# Swapping nanobody side chains against a Calx-beta protein

A methionine sits on a strand of the target, a bacterial Calx-beta domain-containing protein, in a site it shares with aromatic rings and acidic side chains. The binder facing it is a nanobody. All structures and binding outcomes here are computed estimates, and none has been measured.

Target sequence: MYRKYALITGFSVGLGLGGSAVADEVADQVAAIPGAVEDVSIGGSWQEGDTTGAYRVVVTRTGNERVTARLFIQWIAYGSDGSASVRDSIEITELGDLGVDIVNLSTESDDDGLSVFVDTASDTEGAGATFELHVFSPSDYMFGPASN

Starting nanobody: EVQLVESGGGVVQPGRSLRLSCAASGFTFRDNYMHWVRQAPGKGLEWIGNIGYKDRTNYNPSLKSLVTISRDDSTNTLYLQMNSLRAEDTAIYYCARSKYFGPSMIYNFDGFDYWGKGTLVTVSS

Here is the predicted structure of the unmutated complex.
Amino acid sequence: MYRKYALITGFSVGLGLGGSAVADEVADQVAAIPGAVEDVSIGGSWQEGDTTGAYRVVVTRTGNERVTARLFIQWIAYGSDGSASVRDSIEITELGDLGVDIVNLSTESDDDGLSVFVDTASDTEGAGATFELHVFSPSDYMFGPASN
Amino acid sequence: EVQLVESGGGVVQPGRSLRLSCAASGFTFRDNYMHWVRQAPGKGLEWIGNIGYKDRTNYNPSLKSLVTISRDDSTNTLYLQMNSLRAEDTAIYYCARSKYFGPSMIYNFDGFDYWGKGTLVTVSS
Repeated sequence: MYRKYALITGFSVGLGLGGSAVADEVADQVAAIPGAVEDVSIGGSWQEGDTTGAYRVVVTRTGNERVTARLFIQWIAYGSDGSASVRDSIEITELGDLGVDIVNLSTESDDDGLSVFVDTASDTEGAGATFELHVFSPSDYMFGPASN
Repeated sequence: EVQLVESGGGVVQPGRSLRLSCAASGFTFRDNYMHWVRQAPGKGLEWIGNIGYKDRTNYNPSLKSLVTISRDDSTNTLYLQMNSLRAEDTAIYYCARSKYFGPSMIYNFDGFDYWGKGTLVTVSS
């Protein structure tokens, strides 16, 4: 059984009818996310004075025979009106330079910042290495293999 | 200004133990990888190991049973404990700093952004 609700308007006179303009903007923004962006997740929270926010963890993947990943950390700041903005965005270039895929990650946050534990895969034998990332600020992080 | 100053070197008999120190200043000590690297006479640099976030350590597999790396964040001091010293342990011992540690740094030392001047250890009877 079909219901037809086109009776409200026969035309889209304004290219942005009022009720749909906000929904179209968000939908258009989501559609514009590059296809290489495969994972977007919240990795924890931060606070600086009265400002609160979240760590957003972004993984991109490219390739077909050899999948390689890149890892990005973003500081999302929350406004008092409920808005969210990207205050800072960095790439962990040491990971990208390894030319490996990310097969799993986990995060935790504390007063020092964000920690990310990354399971990788590559073409080499030995089931992929595990790395640890410790992010203190947009310009200050440590990256290396998980301790042996 | 970042400074790294090694001490504790000298002449020691085979079979003995020795502890080296590296006094660090000018940076947030606990937020960096701190490394020990040595150079034997006529040889290239050899990475010994490091200590990183929350004092987790990594060692050169060939040296792991012979050395221990530790640090004291309250005094900004890095330590290298060496046991059962042998003649081949004769070398200049350096401490070094990095923000990154990865497989290439074991053979490519360009990633160490600050180095000490080194302390000489001579193992001889």

Numbering runs sequentially along each chain and follows no antibody scheme. Each design makes one swap in the current lead, the best nanobody so far.

## Glycine 52 to alanine

Q: Binder Gly52, in CDR2, grazes target Met142. Would alanine give a firmer predicted hold?

A: No, about as firm, and glycine stays. Ala52 also grazes Met142, and new contacts from binder Tyr53 and Lys54 to target aspartates bring no clear benefit.

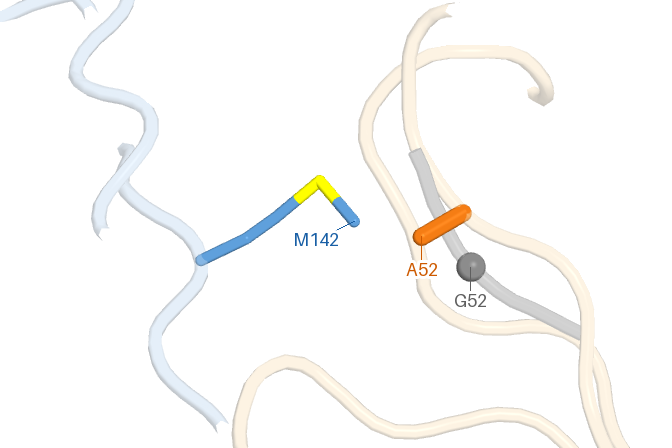
Glycine 52 (gray) to alanine (orange), beside target Met142 (blue). Only one of the repeated predictions is pictured each time, with dashes for its possible hydrogen bonds; the text counts only contacts that most of the models share.

## Asparagine 58 to tyrosine

Q: Binder Asn58, in CDR2, brushes target Ser147 and Asn148. Is the tyrosine design predicted to bind less or more avidly than the current lead?

A: More avidly, and it becomes the lead. Tyr58 lies against target Pro145, Ser147 and Asn148. Binder Thr57 gains backbone hydrogen bonds to this tail, and binder Lys54 pairs with target Asp110. These contacts may together account for the gain in this background.

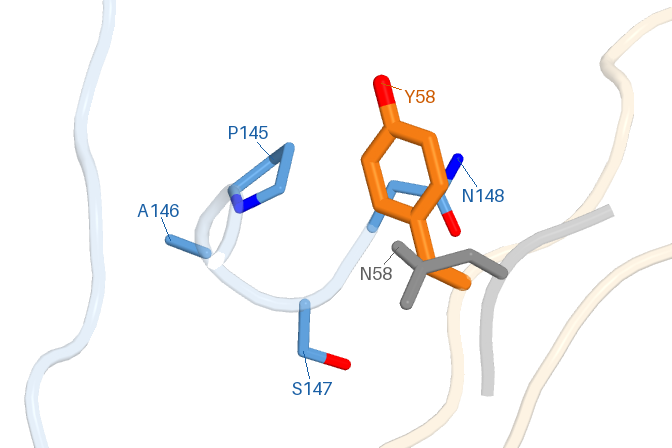
Asparagine 58 to tyrosine, with target Pro145 through Asn148.

## Aspartate 31 to arginine

Q: Binder Asp31, in CDR1, rests on target Phe136, near the similarly charged Asp140. Is the arginine design a poorer predicted binder than the current lead?

A: No, it is predicted to be far better, and the swap is kept. Arg31 still meets Phe136 and forms a salt bridge with target Asp112, while binder Tyr53 gains a hydrogen bond to target Asp110. Turning repulsion into attraction probably explains the gain.

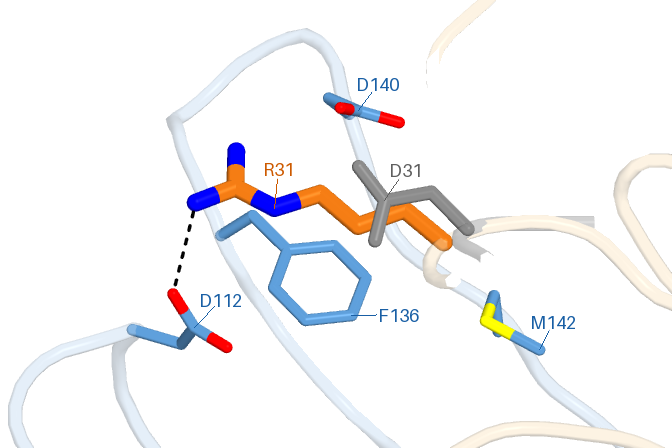
Aspartate 31 to arginine, with target Asp112, Phe136, Asp140 and Met142.

## Asparagine 32 to aspartate

Q: Binder Asn32, in CDR1, only skims target Met142. Is aspartate predicted to strengthen or weaken binding?

A: To weaken it, so asparagine stays. Asp32 still skims Met142, but binder Arg31 and Lys99 lose their salt bridges, and Tyr53 its bond to target Asp110. Extra negative charge likely suits this acidic surface poorly.

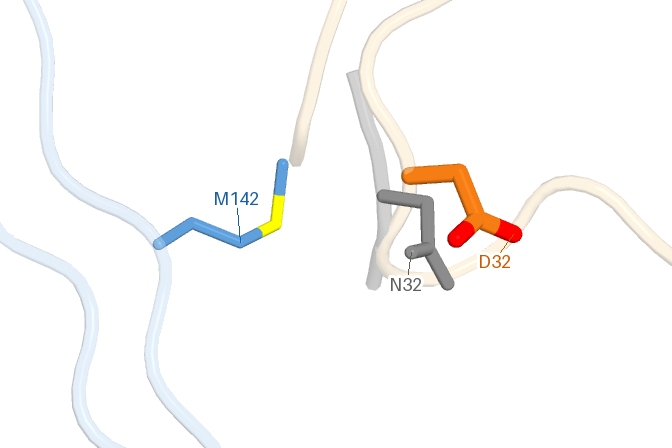
Asparagine 32 to aspartate, with target Met142.

## Tyrosine 33 to asparagine

Q: Binder Tyr33, in CDR1, presses against target Met142 and Phe143 and hydrogen-bonds to the Gly144 backbone. Would one expect weaker binding with asparagine?

A: Yes, far weaker binding is expected, and the swap is dropped. Asn33 scarcely reaches Met142, and binder Tyr53, Lys99 and Tyr100 also lose contacts. The large ring seems to seat its neighbours as well as itself.

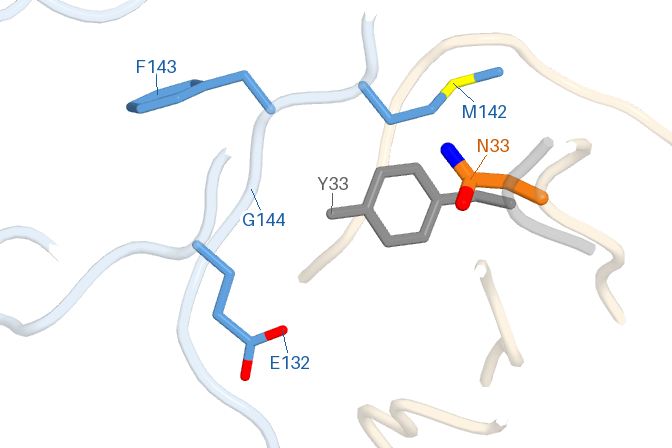
Tyrosine 33 to asparagine, with target Glu132, Met142, Phe143 and Gly144.

## Tyrosine 100 to phenylalanine

Q: Binder Tyr100, in CDR3, leans on target Glu94. With phenylalanine, would the modelled grip be firmer?

A: No, much as before, so tyrosine stays. Phe100 meets Glu94 and also target Tyr141, suggesting that the hydroxyl adds little.

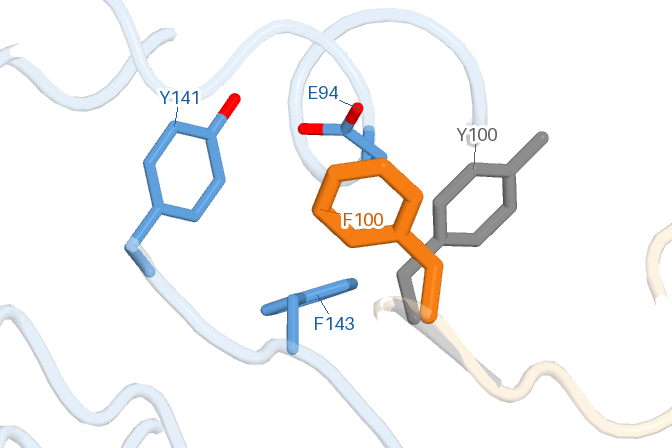
Tyrosine 100 to phenylalanine, with target Glu94, Tyr141 and Phe143.

## Arginine 56 to lysine

Q: Binder Arg56, in CDR2, forms a salt bridge with target Glu132. Is the lysine design predicted to bind less or more avidly?

A: About equally, and the lead is unchanged. Lys56 lies against Glu132 and keeps the bridge, though binder Tyr53 loses its bond to target Asp110. Either positive side chain appears to serve.

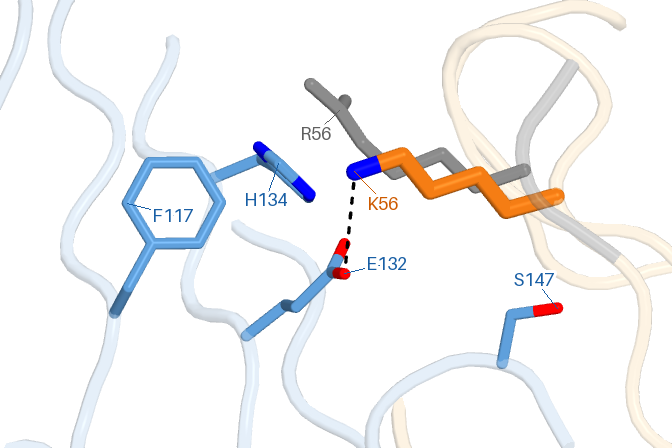
Arginine 56 to lysine, with target Phe117, Glu132, His134 and Ser147.

## Threonine 57 to asparagine

Q: The backbone of binder Thr57, in CDR2, hydrogen-bonds to target Ser147 and Asn148. Does asparagine make a poorer predicted binder?

A: Yes, a poorer one, so threonine stays. Asn57 keeps only the bond to Asn148. Threonine's branched side chain may help position the backbone.

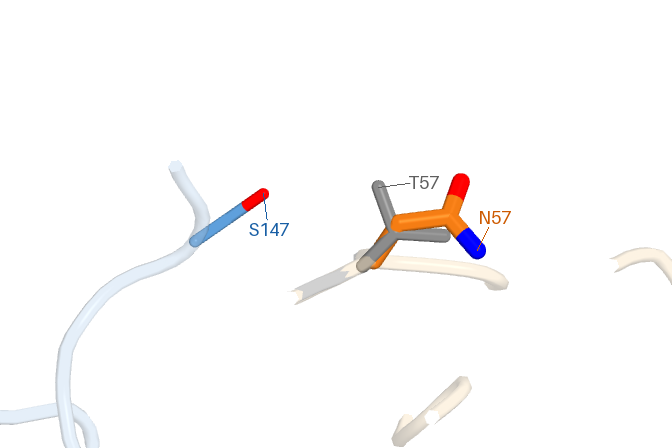
Threonine 57 to asparagine, with target Ser147.

## Tyrosine 59 to glutamine

Q: Binder Tyr59, in CDR2, hydrogen-bonds through its backbone to target Asn148. Does glutamine strengthen or weaken predicted binding?

A: It weakens it and is set aside. Gln59 keeps the bond, while binder Phe101 loses touch with target Gly144. The local contacts do not explain the decline.

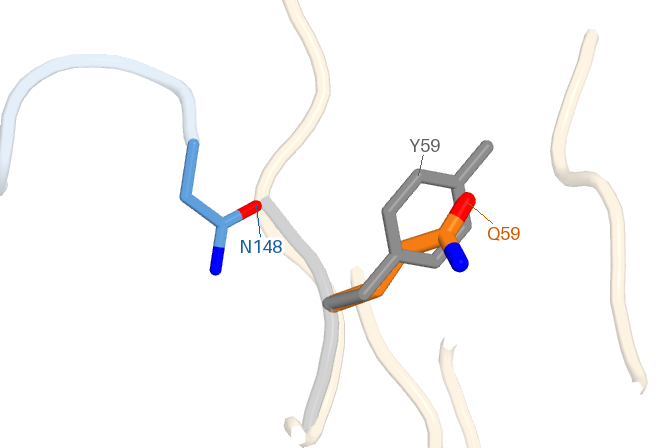
Tyrosine 59 to glutamine, with target Asn148.

## Methionine 105 to alanine

Q: Binder Met105, in CDR3, has no lasting contact with the target. Would one expect the alanine design to bind less well than the current lead?

A: No, better binding is expected, and the swap is kept. Ala105 makes no lasting contact either, but binder Pro103 now rests on target Leu98. The smaller side chain may let the loop settle closer.

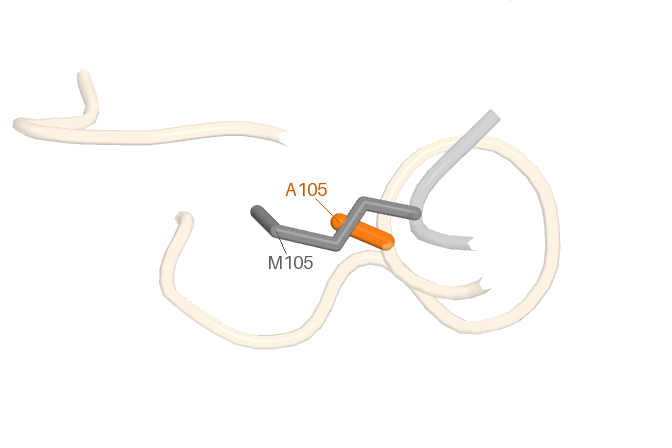
Methionine 105 to alanine, with no target residue near enough to draw.

## Phenylalanine 101 to methionine

Q: Binder Phe101, in CDR3, shares a backbone hydrogen bond with target Phe143 and covers Gly144 and Pro145. Would methionine give a firmer predicted hold?

A: No, about as firm, and phenylalanine stays. Met101 keeps the bond and the Pro145 contact but leaves Gly144. Contacts gained and lost at binder Arg31, Tyr33, Tyr58 and Tyr100 may roughly cancel.

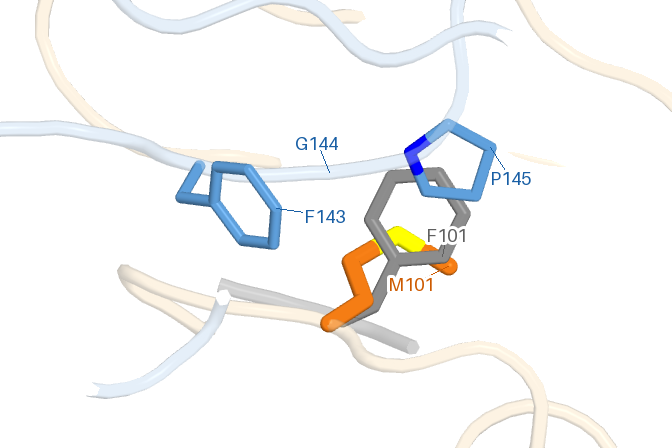
Phenylalanine 101 to methionine, with target Phe143, Gly144 and Pro145.

## Tyrosine 58 to asparagine

Q: Binder Tyr58 now lies along target Pro145 through Asn148. With asparagine restored, is the design predicted to bind less or more avidly?

A: About equally, and the lead keeps tyrosine. Asn58 now sits against Ser147 and Asn148 and hydrogen-bonds to the latter's backbone, perhaps making up for the ring. A swap's value apparently depends on the rest of the binder.

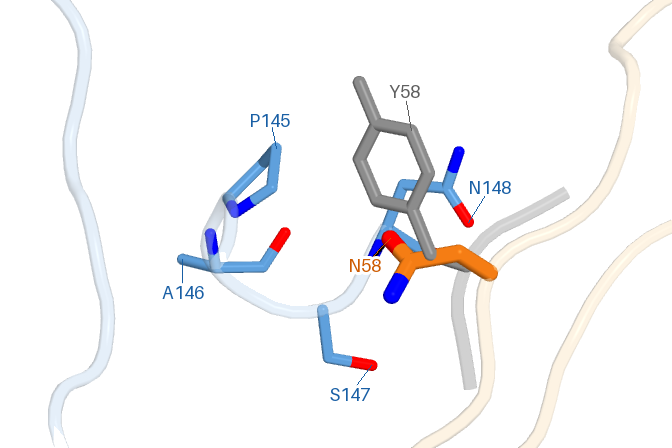
Tyrosine 58 to asparagine, with target Pro145 through Asn148.

## Lysine 99 to histidine

Q: Binder Lys99, in CDR3, makes a salt bridge with target Asp140 and a backbone hydrogen bond with Phe143. Is the histidine design a poorer predicted binder?

A: Yes, so lysine stays. His99 instead hydrogen-bonds to Asp140 and the backbone of target Tyr141. Binder Arg31 gains a bridge to Asp140, but binder Tyr58 and Tyr100 lose some packing. A shorter, mostly neutral side chain probably cannot match lysine's reach and charge.

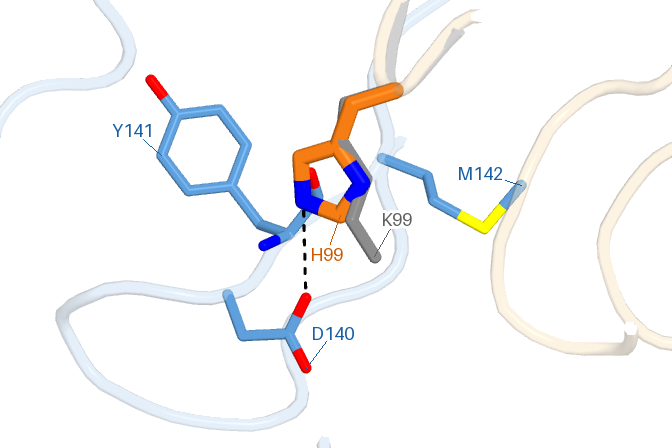
Lysine 99 to histidine, with target Asp140, Tyr141 and Met142.

## Phenylalanine 101 to leucine

Q: Binder Phe101 covers target Gly144 and Pro145 and pairs backbones with Phe143. Is leucine predicted to strengthen or weaken binding?

A: To weaken it, and the swap is dropped. Leu101 keeps the same direct contacts as methionine, so these do not explain the difference. Its branched shape may fit less comfortably than a flat ring or flexible chain.

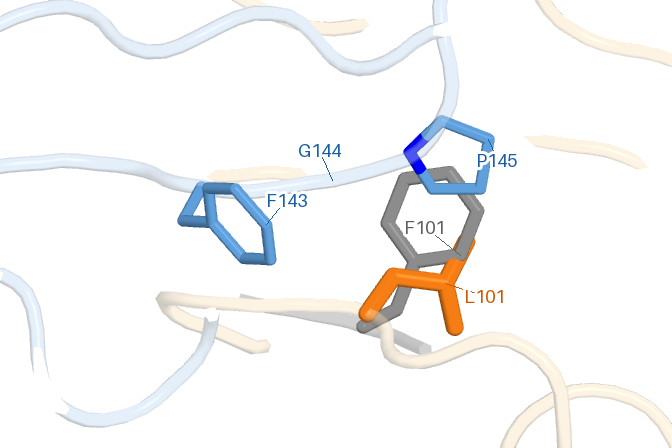
Phenylalanine 101 to leucine, with target Phe143, Gly144 and Pro145.

## Arginine 30 to lysine

Q: Binder Arg30, in CDR1, forms a salt bridge with target Asp112. Would one anticipate weaker binding with lysine?

A: No, comparable binding is expected, and arginine stays. Lys30 keeps the bridge, so charge seems to matter more than shape.

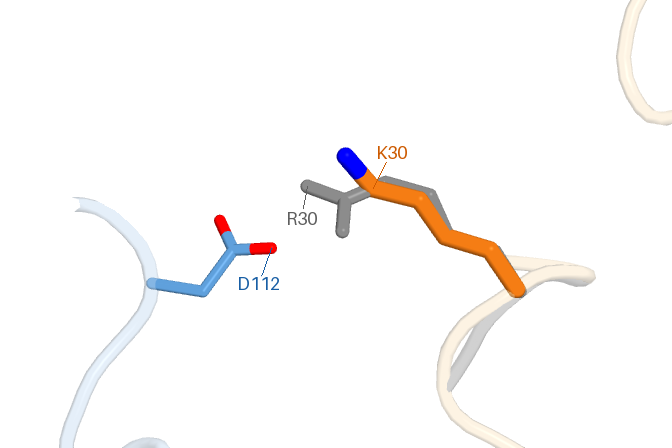
Arginine 30 to lysine, with target Asp112.

## Glycine 52 to threonine

Q: Binder Gly52 lies just within reach of target Met142. Would threonine make the modelled grip firmer?

A: No, less firm, so glycine stays. Thr52 only brushes target Glu132, His134 and Met142, and binder Thr57 loses its bond to target Ser147. A position that accepts alanine may be crowded by a larger, branched residue.

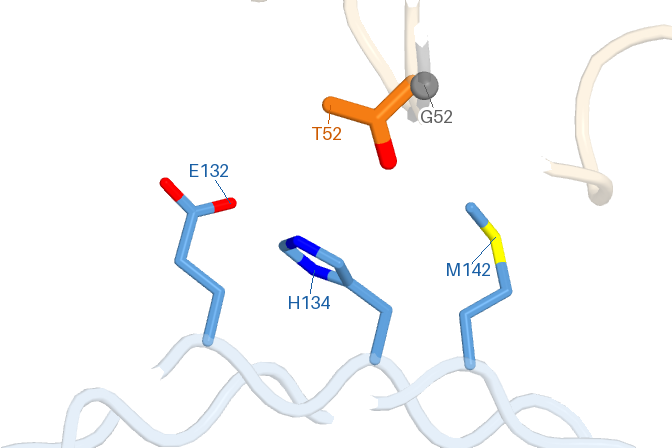
Glycine 52 to threonine, with target Glu132, His134 and Met142.

## Tyrosine 33 to aspartate

Q: Binder Tyr33 rests on target Met142 and Phe143 and bonds to the Gly144 backbone. Is the aspartate design predicted to bind less or more avidly?

A: Far less avidly, and tyrosine stays. Asp33 finds no stable contact, and the nanobody shifts, with its Arg31 and Tyr53 letting go of target Asp112. Losing the ring is the likely cause, perhaps compounded by charge repulsion.

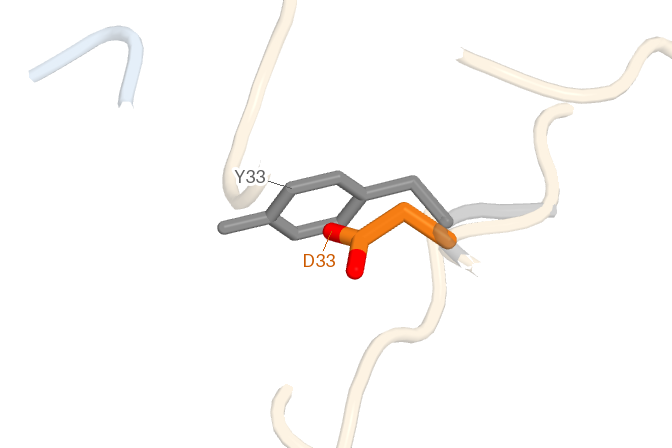
Tyrosine 33 to aspartate, with the old binder laid onto the new pose and no target residue near enough to draw.

## The resulting nanobody

The best design carries asparagine 58 to tyrosine, aspartate 31 to arginine and methionine 105 to alanine. It is predicted to bind far better than the start, and its interface is modelled with confidence.

Final sequence: EVQLVESGGGVVQPGRSLRLSCAASGFTFRRNYMHWVRQAPGKGLEWIGNIGYKDRTYYNPSLKSLVTISRDDSTNTLYLQMNSLRAEDTAIYYCARSKYFGPSAIYNFDGFDYWGKGTLVTVSS

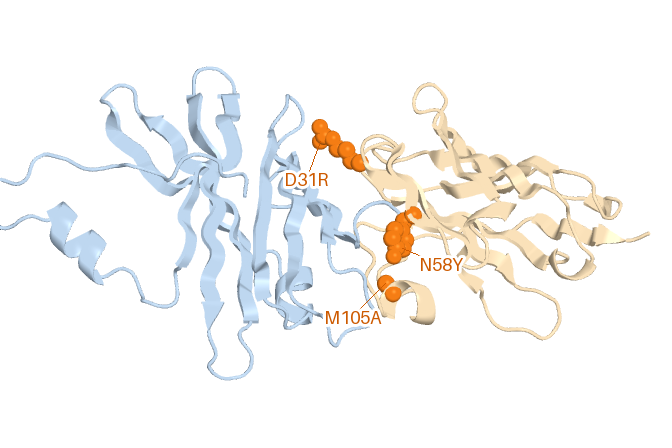
The final complex, with the target pale blue, the binder pale orange and the changed side chains as orange spheres.

## What this target wants

The predictions favor aromatic packing around target Met142, supplied by binder Tyr33 and by Tyr53, which is never swapped. They also favor positive side chains facing the target's acids: binder positions 30 and 31 at Asp112, 54 at Asp110, 56 at Glu132 and 99 at Asp140. Lysine and arginine do about equally well at 30 and 56.

Backbone hydrogen bonds tie binder Lys99 and Phe101 to target Phe143, and binder Thr57 and Tyr59 to the target's tail. On the binder, the predictions accept tyrosine or phenylalanine at 100, phenylalanine or methionine at 101 and, in the final background, tyrosine or asparagine at 58. They prefer alanine to methionine at 105.

Above all, they argue against replacing binder Tyr33 with a short polar or acidic residue. They also disfavor aspartate at 32, threonine at 52, asparagine at 57, glutamine at 59, histidine at 99 and leucine at 101.